# Substitutions in a nanobody against a Dactylosporangium sulfate transporter

The target is a sulfate transporter from Dactylosporangium, possibly a single domain of it.

Target sequence: MISVDGELTVMNAAEQHERLLRALGDSPLEVGLAGVTELDTAGLQVLLLLSREAARRGVAVSFAGHSPAVLDVLELVGLSPSLEVDS

Starting nanobody binder, numbered sequentially along the chain: DVQLVESGGGLVQAGGSLGLSCAASGTISRIIKTGWYRQAPGKQREMVATSINGRDINYADSAKGRFTISRDNAKNTVYLQMNSLKPEDTAVYYCNYVLQISELYQKEYWGQGTQVTVSS

All structures here, and all effects drawn from comparing them, are computed rather than measured.

Design 1. Problem: Is predicted binding lost when the starting binder receives I101S, L104Y and Y105W? Solution: Yes, it declines sharply. Originally, in the binder's CDR3 loop, Leu104 rests against target Leu47, Leu48 and Phe63, Tyr105 meets target Ser62 and Glu84, and Ile101 has no steady partner. The variant cannot be placed reliably. Tyrosine may fit that hydrophobic patch poorly, but no single substitution can be blamed.

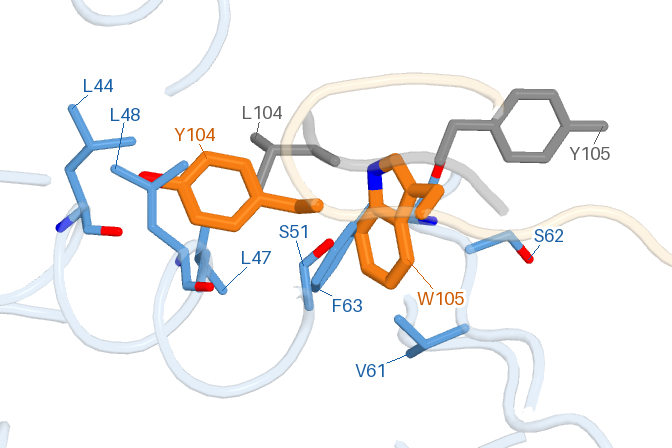
L104Y and Y105W overlaid on the earlier pose near target Leu47, Leu48, Ser62 and Phe63, with old side chains gray, new ones orange and target residues blue. Throughout, dashed lines are the polar contacts of just the one model drawn; the description keeps to bonds found in a majority of the models.

Design 2. Problem: Is predicted binding diminished in the I52L variant? Solution: No, it is about the same, and the starting design is kept. In the binder's CDR2, leucine lies against target Arg57 just as isoleucine does, suggesting that either aliphatic shape serves.

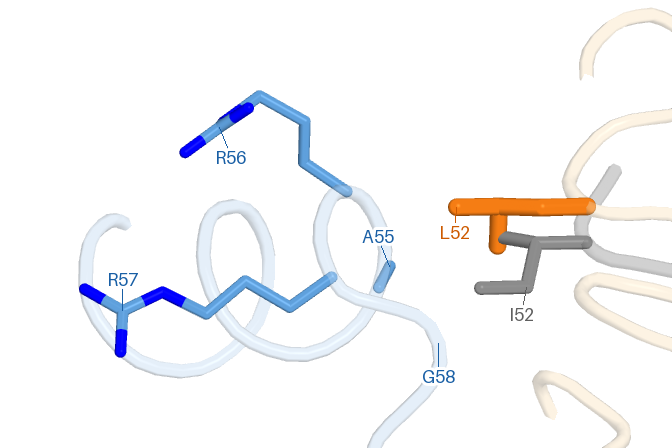
I52L beside target Arg56, Arg57 and Gly58.

Design 3. Problem: Weaker or stronger in prediction: the binder with Q106Y? Solution: Far weaker than the start. Binder Gln106 hydrogen-bonds to target Ser51 and to the backbones of Ser51 and Val61, and touches target Ala60. With tyrosine, no dependable arrangement emerges; its large ring probably cannot reproduce those closely spaced bonds.

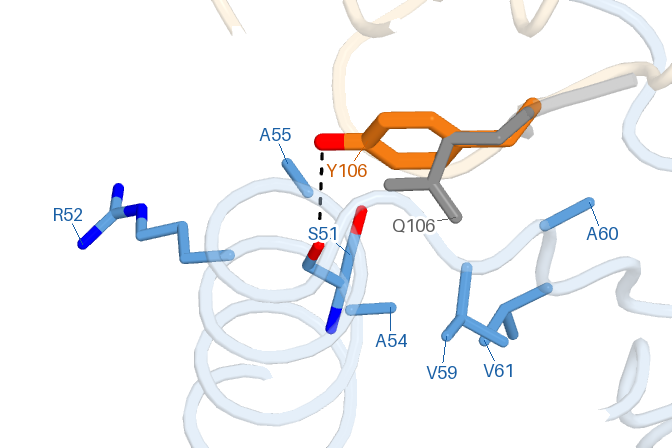
Q106Y among target Ser51, Ala60 and Val61.

Design 4. Problem: Is modelled binding lost with K33R, V98L and Y105S? Solution: No, it is preserved at about the starting level, so nothing is carried forward. Binder Arg33 hydrogen-bonds to the backbone of target Gly58, a residue lysine only rests against. Leu98 covers target Gly58, Val59 and Ala60, where valine reaches only Ala60. However, Ser105 gives up tyrosine's contacts with target Ser62 and Glu84, merely grazing Ser82, and binder Gln106 loses a hydrogen bond to target Ser51. Gains and losses may cancel.

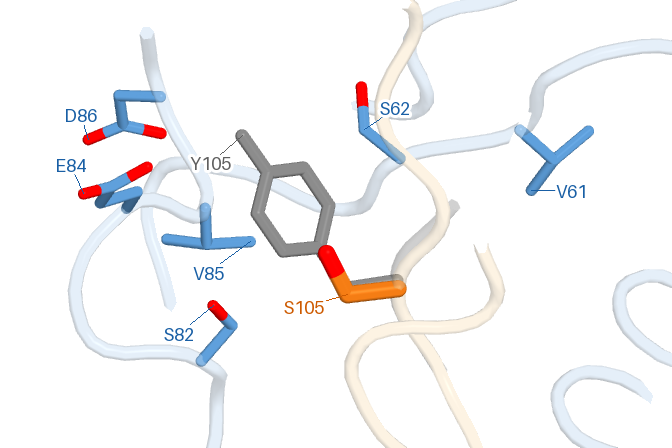
Y105S near target Ser62, Ser82 and Glu84.

Design 5. Problem: Is computed binding diminished in the I52D variant? Solution: Yes, greatly. Binder Ile52 leans on target Arg57, whereas the aspartate variant has no trustworthy placement. An opposite charge might seem attractive, but this position apparently needs nonpolar contact with the arginine.

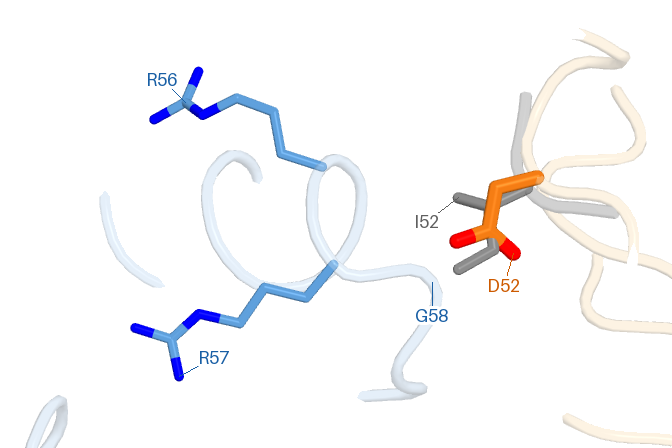
I52D overlaid on the earlier pose beside target Arg57.

Design 6. Problem: Is the binder with I52Y, S102G and E108R predicted to be weaker or stronger? Solution: Much weaker. Beforehand, binder Ile52 contacts target Arg57, Glu108 skims target Pro28 and Ala60, and binder Ser102 has no steady partner. The new complex is too uncertain to distinguish among added bulk, loop flexibility and charge reversal as causes.

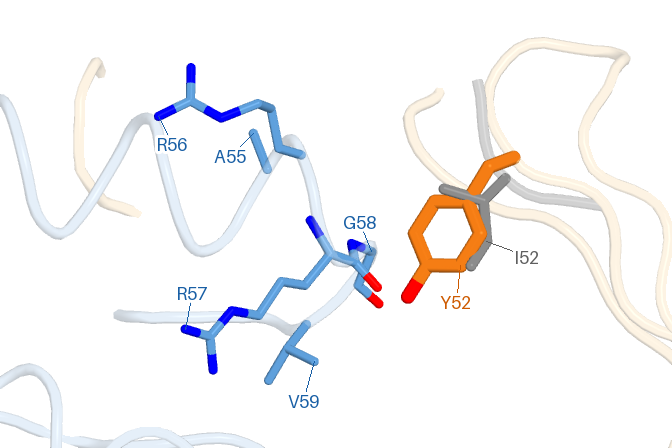
I52Y overlaid on the earlier pose near target Arg56, Arg57 and Gly58.

Design 7. Problem: Is predicted binding lost with I32A and L104M? Solution: Yes, it falls steeply. Ile32, in the binder's CDR1, normally touches target Ala55, while binder Leu104 occupies the hydrophobic patch. No reliable fit remains. Alanine's shorter reach or methionine's flexibility could each loosen the packing.

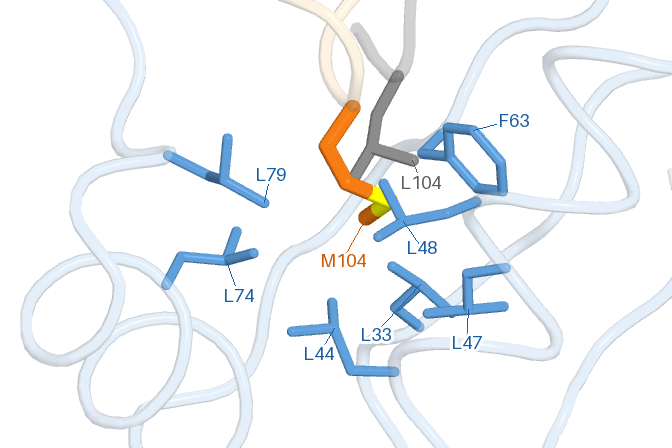
L104M among target Leu47, Leu48 and Phe63.

Design 8. Problem: Is modelled binding diminished in the variant with only K33R and V98L? Solution: No, it is enhanced, and this becomes the best design so far. Binder Arg33 again bonds to the target's Gly58 backbone, and Leu98 spans target Val59 and Ala60. Binder Ile32 also gains target Gly58, although Tyr105 loses target Ser62, and Gln106 loses its contact with target Ala60 and its backbone-to-backbone bond with Val61. Longer side chains plausibly reach this target segment better, though their separate contributions are unknown. Design 4 differs only by Y105S, which apparently cancels the benefit.

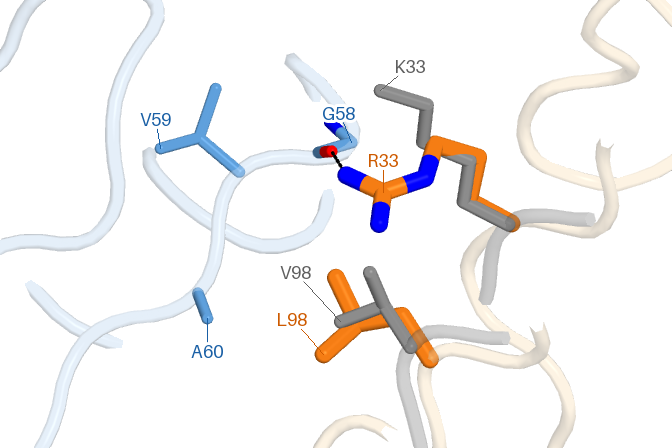
K33R and V98L beside target Gly58, Val59 and Ala60.

Design 9. Problem: Weaker or stronger in prediction: design 8 with I52L, E103P and Q106H? Solution: Stronger, and all three substitutions join the best design so far. Where binder Gln106 bonds to the backbones of target Ser51 and Val61, His106 bonds to Ser51 and the Val61 backbone while nestling against both residues, Ala55 and Ala60. Its compact polar ring may fit where tyrosine's does not. Binder Pro103 keeps glutamate's backbone bond to target Ser51 and contact with Leu79, perhaps stiffening CDR3, and binder Leu52 retains target Arg57 and Gly58. Elsewhere, binder Leu104 gains target Leu74, and binder Lys107 loses a salt bridge to target Glu84. No substitution can take sole credit.

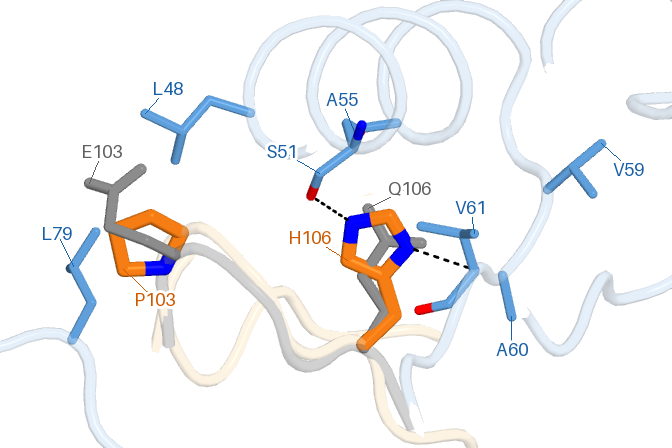
Q106H and E103P near target Ser51, Val61 and Leu79.

Design 10. Problem: Is computed binding lost with I32R? Solution: Yes, it drops far below that of design 9. Binder Ile32 sits against target Ala55 and Gly58, and arginine leaves the binder's position uncertain. These small residues offer no countercharge and probably suit a long, charged side chain poorly.

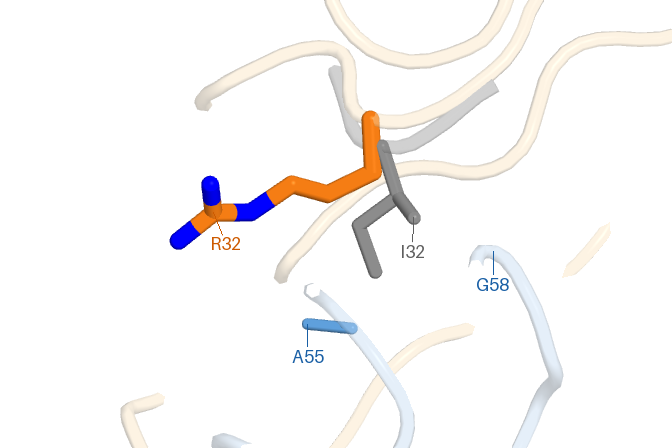
I32R overlaid on the earlier pose at target Ala55 and Gly58.

Design 11. Problem: Is predicted binding diminished with I32S and I101L? Solution: Yes, severely, with no convincing complex. Binder Ile101 has no steady contact to lose, so removing Ile32's packing against target Ala55 and Gly58 is the likelier, though unproven, cause.

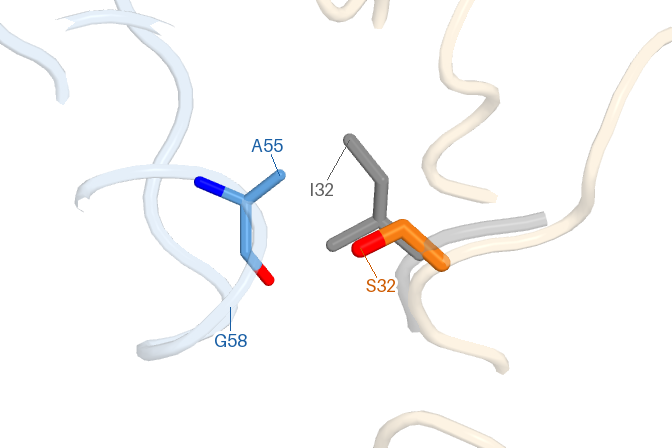
I32S overlaid on the earlier pose at target Ala55 and Gly58.

Design 12. Problem: Weaker or stronger as modelled: the binder with L98F, L104F and Y105F? Solution: Far weaker. In design 9, binder Leu98 meets target Val59 and Ala60, while binder Leu104 fills the hydrophobic patch and Tyr105 lacks a steady partner. The variant's contacts are uncertain, but a ring replacing either leucine could crowd the interface.

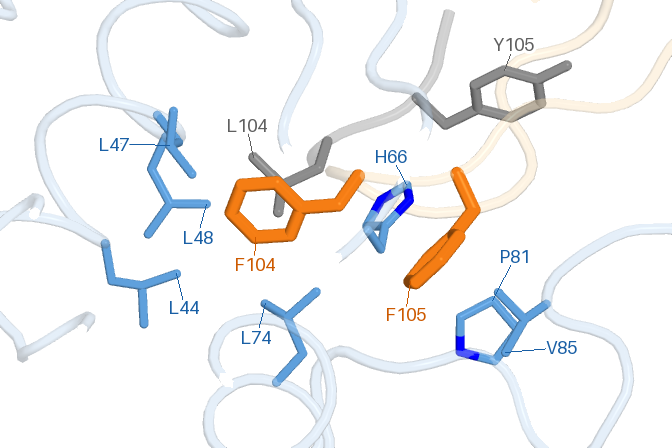
L104F and Y105F with target Leu47, Leu48 and Leu74.

Design 13. Problem: Is predicted binding lost with L98Y alone? Solution: Yes, it declines heavily, and the binder has no dependable placement. Valine and leucine both fit beside target Ala60, so tyrosine is probably too bulky or polar. This also casts suspicion on L98F in design 12.

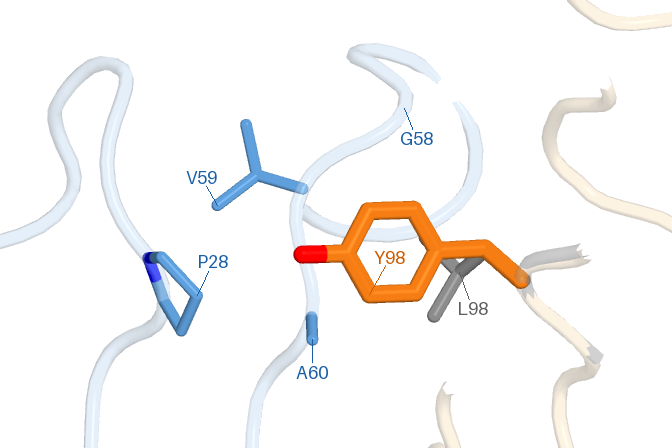
L98Y overlaid on the earlier pose near target Val59 and Ala60.

Design 14. Problem: Is computed binding diminished in the N53G variant? Solution: No, it is essentially undiminished, and design 9 remains the best design so far. Binder Asn53 only brushes target Ala55 and Arg56, and glycine makes no steady contact, so the side chain seems dispensable.

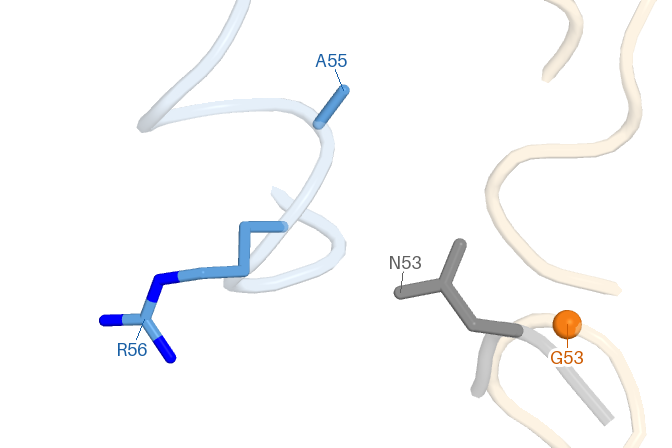
N53G near target Ala55 and Arg56.

Design 15. Problem: Is the binder with I32F and Q100T expected to be weaker or stronger? Solution: Much weaker, with no reliable fit. Binder Gln100 only grazes target Ser51, whereas binder Ile32 lies against target Ala55 and Gly58. Phenylalanine may be the wrong shape there, though Q100T could contribute.

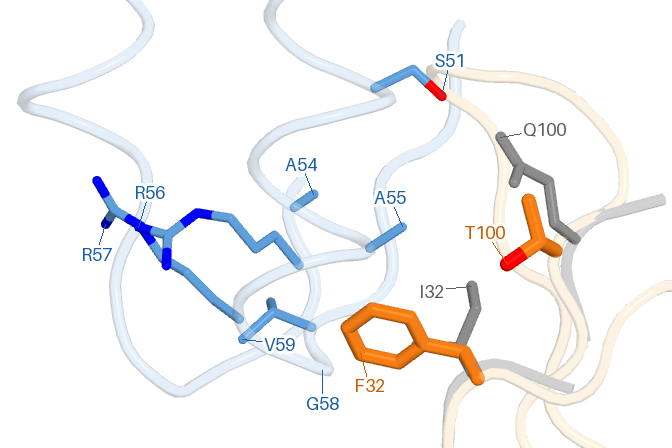
I32F and Q100T overlaid on the earlier pose near target Ser51, Ala55 and Gly58.

Design 16. Problem: Is modelled binding lost with L104F, Y105F and K107R? Solution: Yes, it declines greatly. Binder Phe104 keeps leucine's contacts with target Leu47, Leu48, Phe63 and Leu74, and adds Leu44 and Leu79. Binder positions 105 and 107 have no steady partners before or after. The contacts do not explain this result.

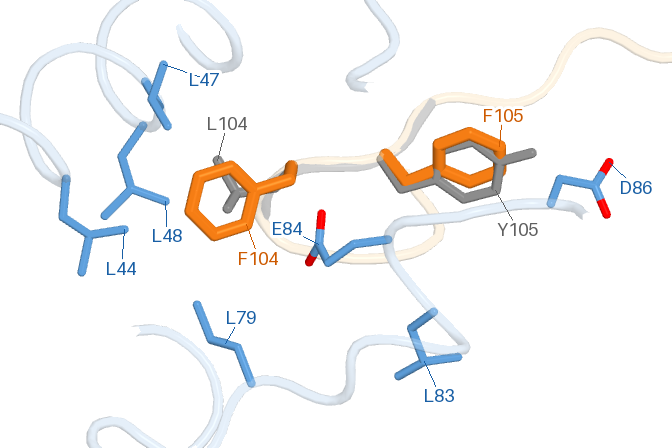
L104F and Y105F near target Leu44, Leu47, Leu48 and Leu79.

Design 17. Problem: Is predicted binding diminished in the Y105R variant? Solution: No, it is enhanced over design 9, and the substitution is kept. Where tyrosine has no steady contact, binder Arg105 lies along target Glu84 and forms a salt bridge with Asp86. A long, positive side chain plausibly complements this acidic stretch. Binder Gln100 also gains a hydrogen bond to target Ser51, and binder Ser102 bonds to target Glu84 and the Leu83 backbone, although Leu104 loses target Leu74.

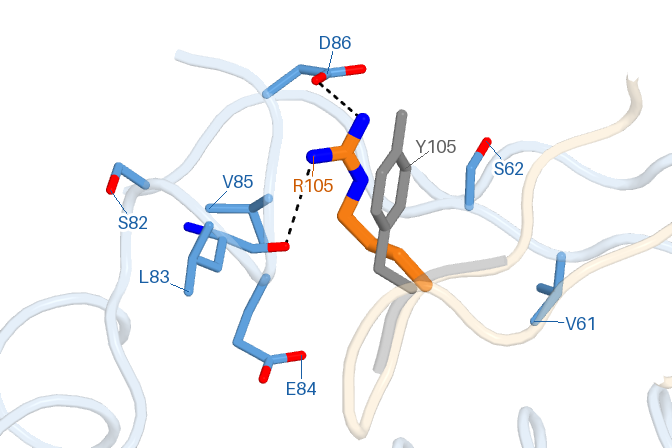
Y105R beside target Glu84 and Asp86.

The overall best is design 17, carrying K33R, I52L, V98L, E103P, Y105R and Q106H. It is predicted to bind far better than the start, with moderate confidence in its modelled interface.

Final sequence: DVQLVESGGGLVQAGGSLGLSCAASGTISRIIRTGWYRQAPGKQREMVATSLNGRDINYADSAKGRFTISRDNAKNTVYLQMNSLKPEDTAVYYCNYLLQISPLRHKEYWGQGTQVTVSS

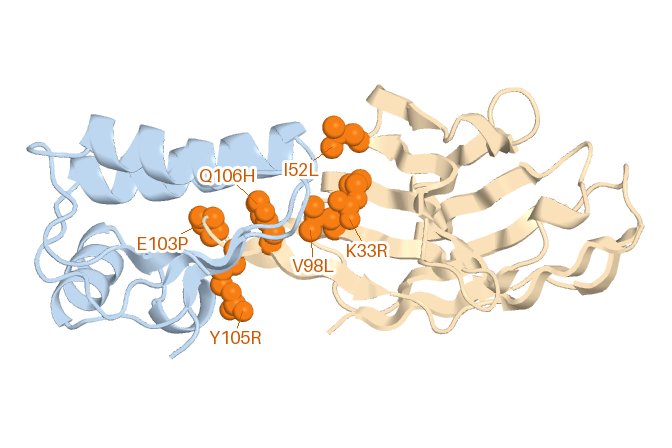
The whole final complex, with the target pale blue, the binder pale orange and side chains that differ from the start as orange spheres.

Against this target, the predictions favor an interface carried mainly by the binder's CDR3. They favor leucine at 104 for target Leu47, Leu48 and Phe63; a compact hydrogen-bonding side chain such as histidine at 106 for target Ser51 and Val61; and arginine at 105 for target Glu84 and Asp86. Binder Gln100 and Ser102 add hydrogen bonds, and proline is accommodated at 103. Along the target's Ala55 to Ala60 stretch, they favor a binder with isoleucine at 32, leucine or isoleucine at 52, and Leu98 paired with Arg33.

The predictions argue against arginine at binder position 32, aspartate at 52, tyrosine at 98 or 106, and serine at 105. The other replacements tried for Ile32 and Leu104 also look risky, although they appear only alongside further substitutions.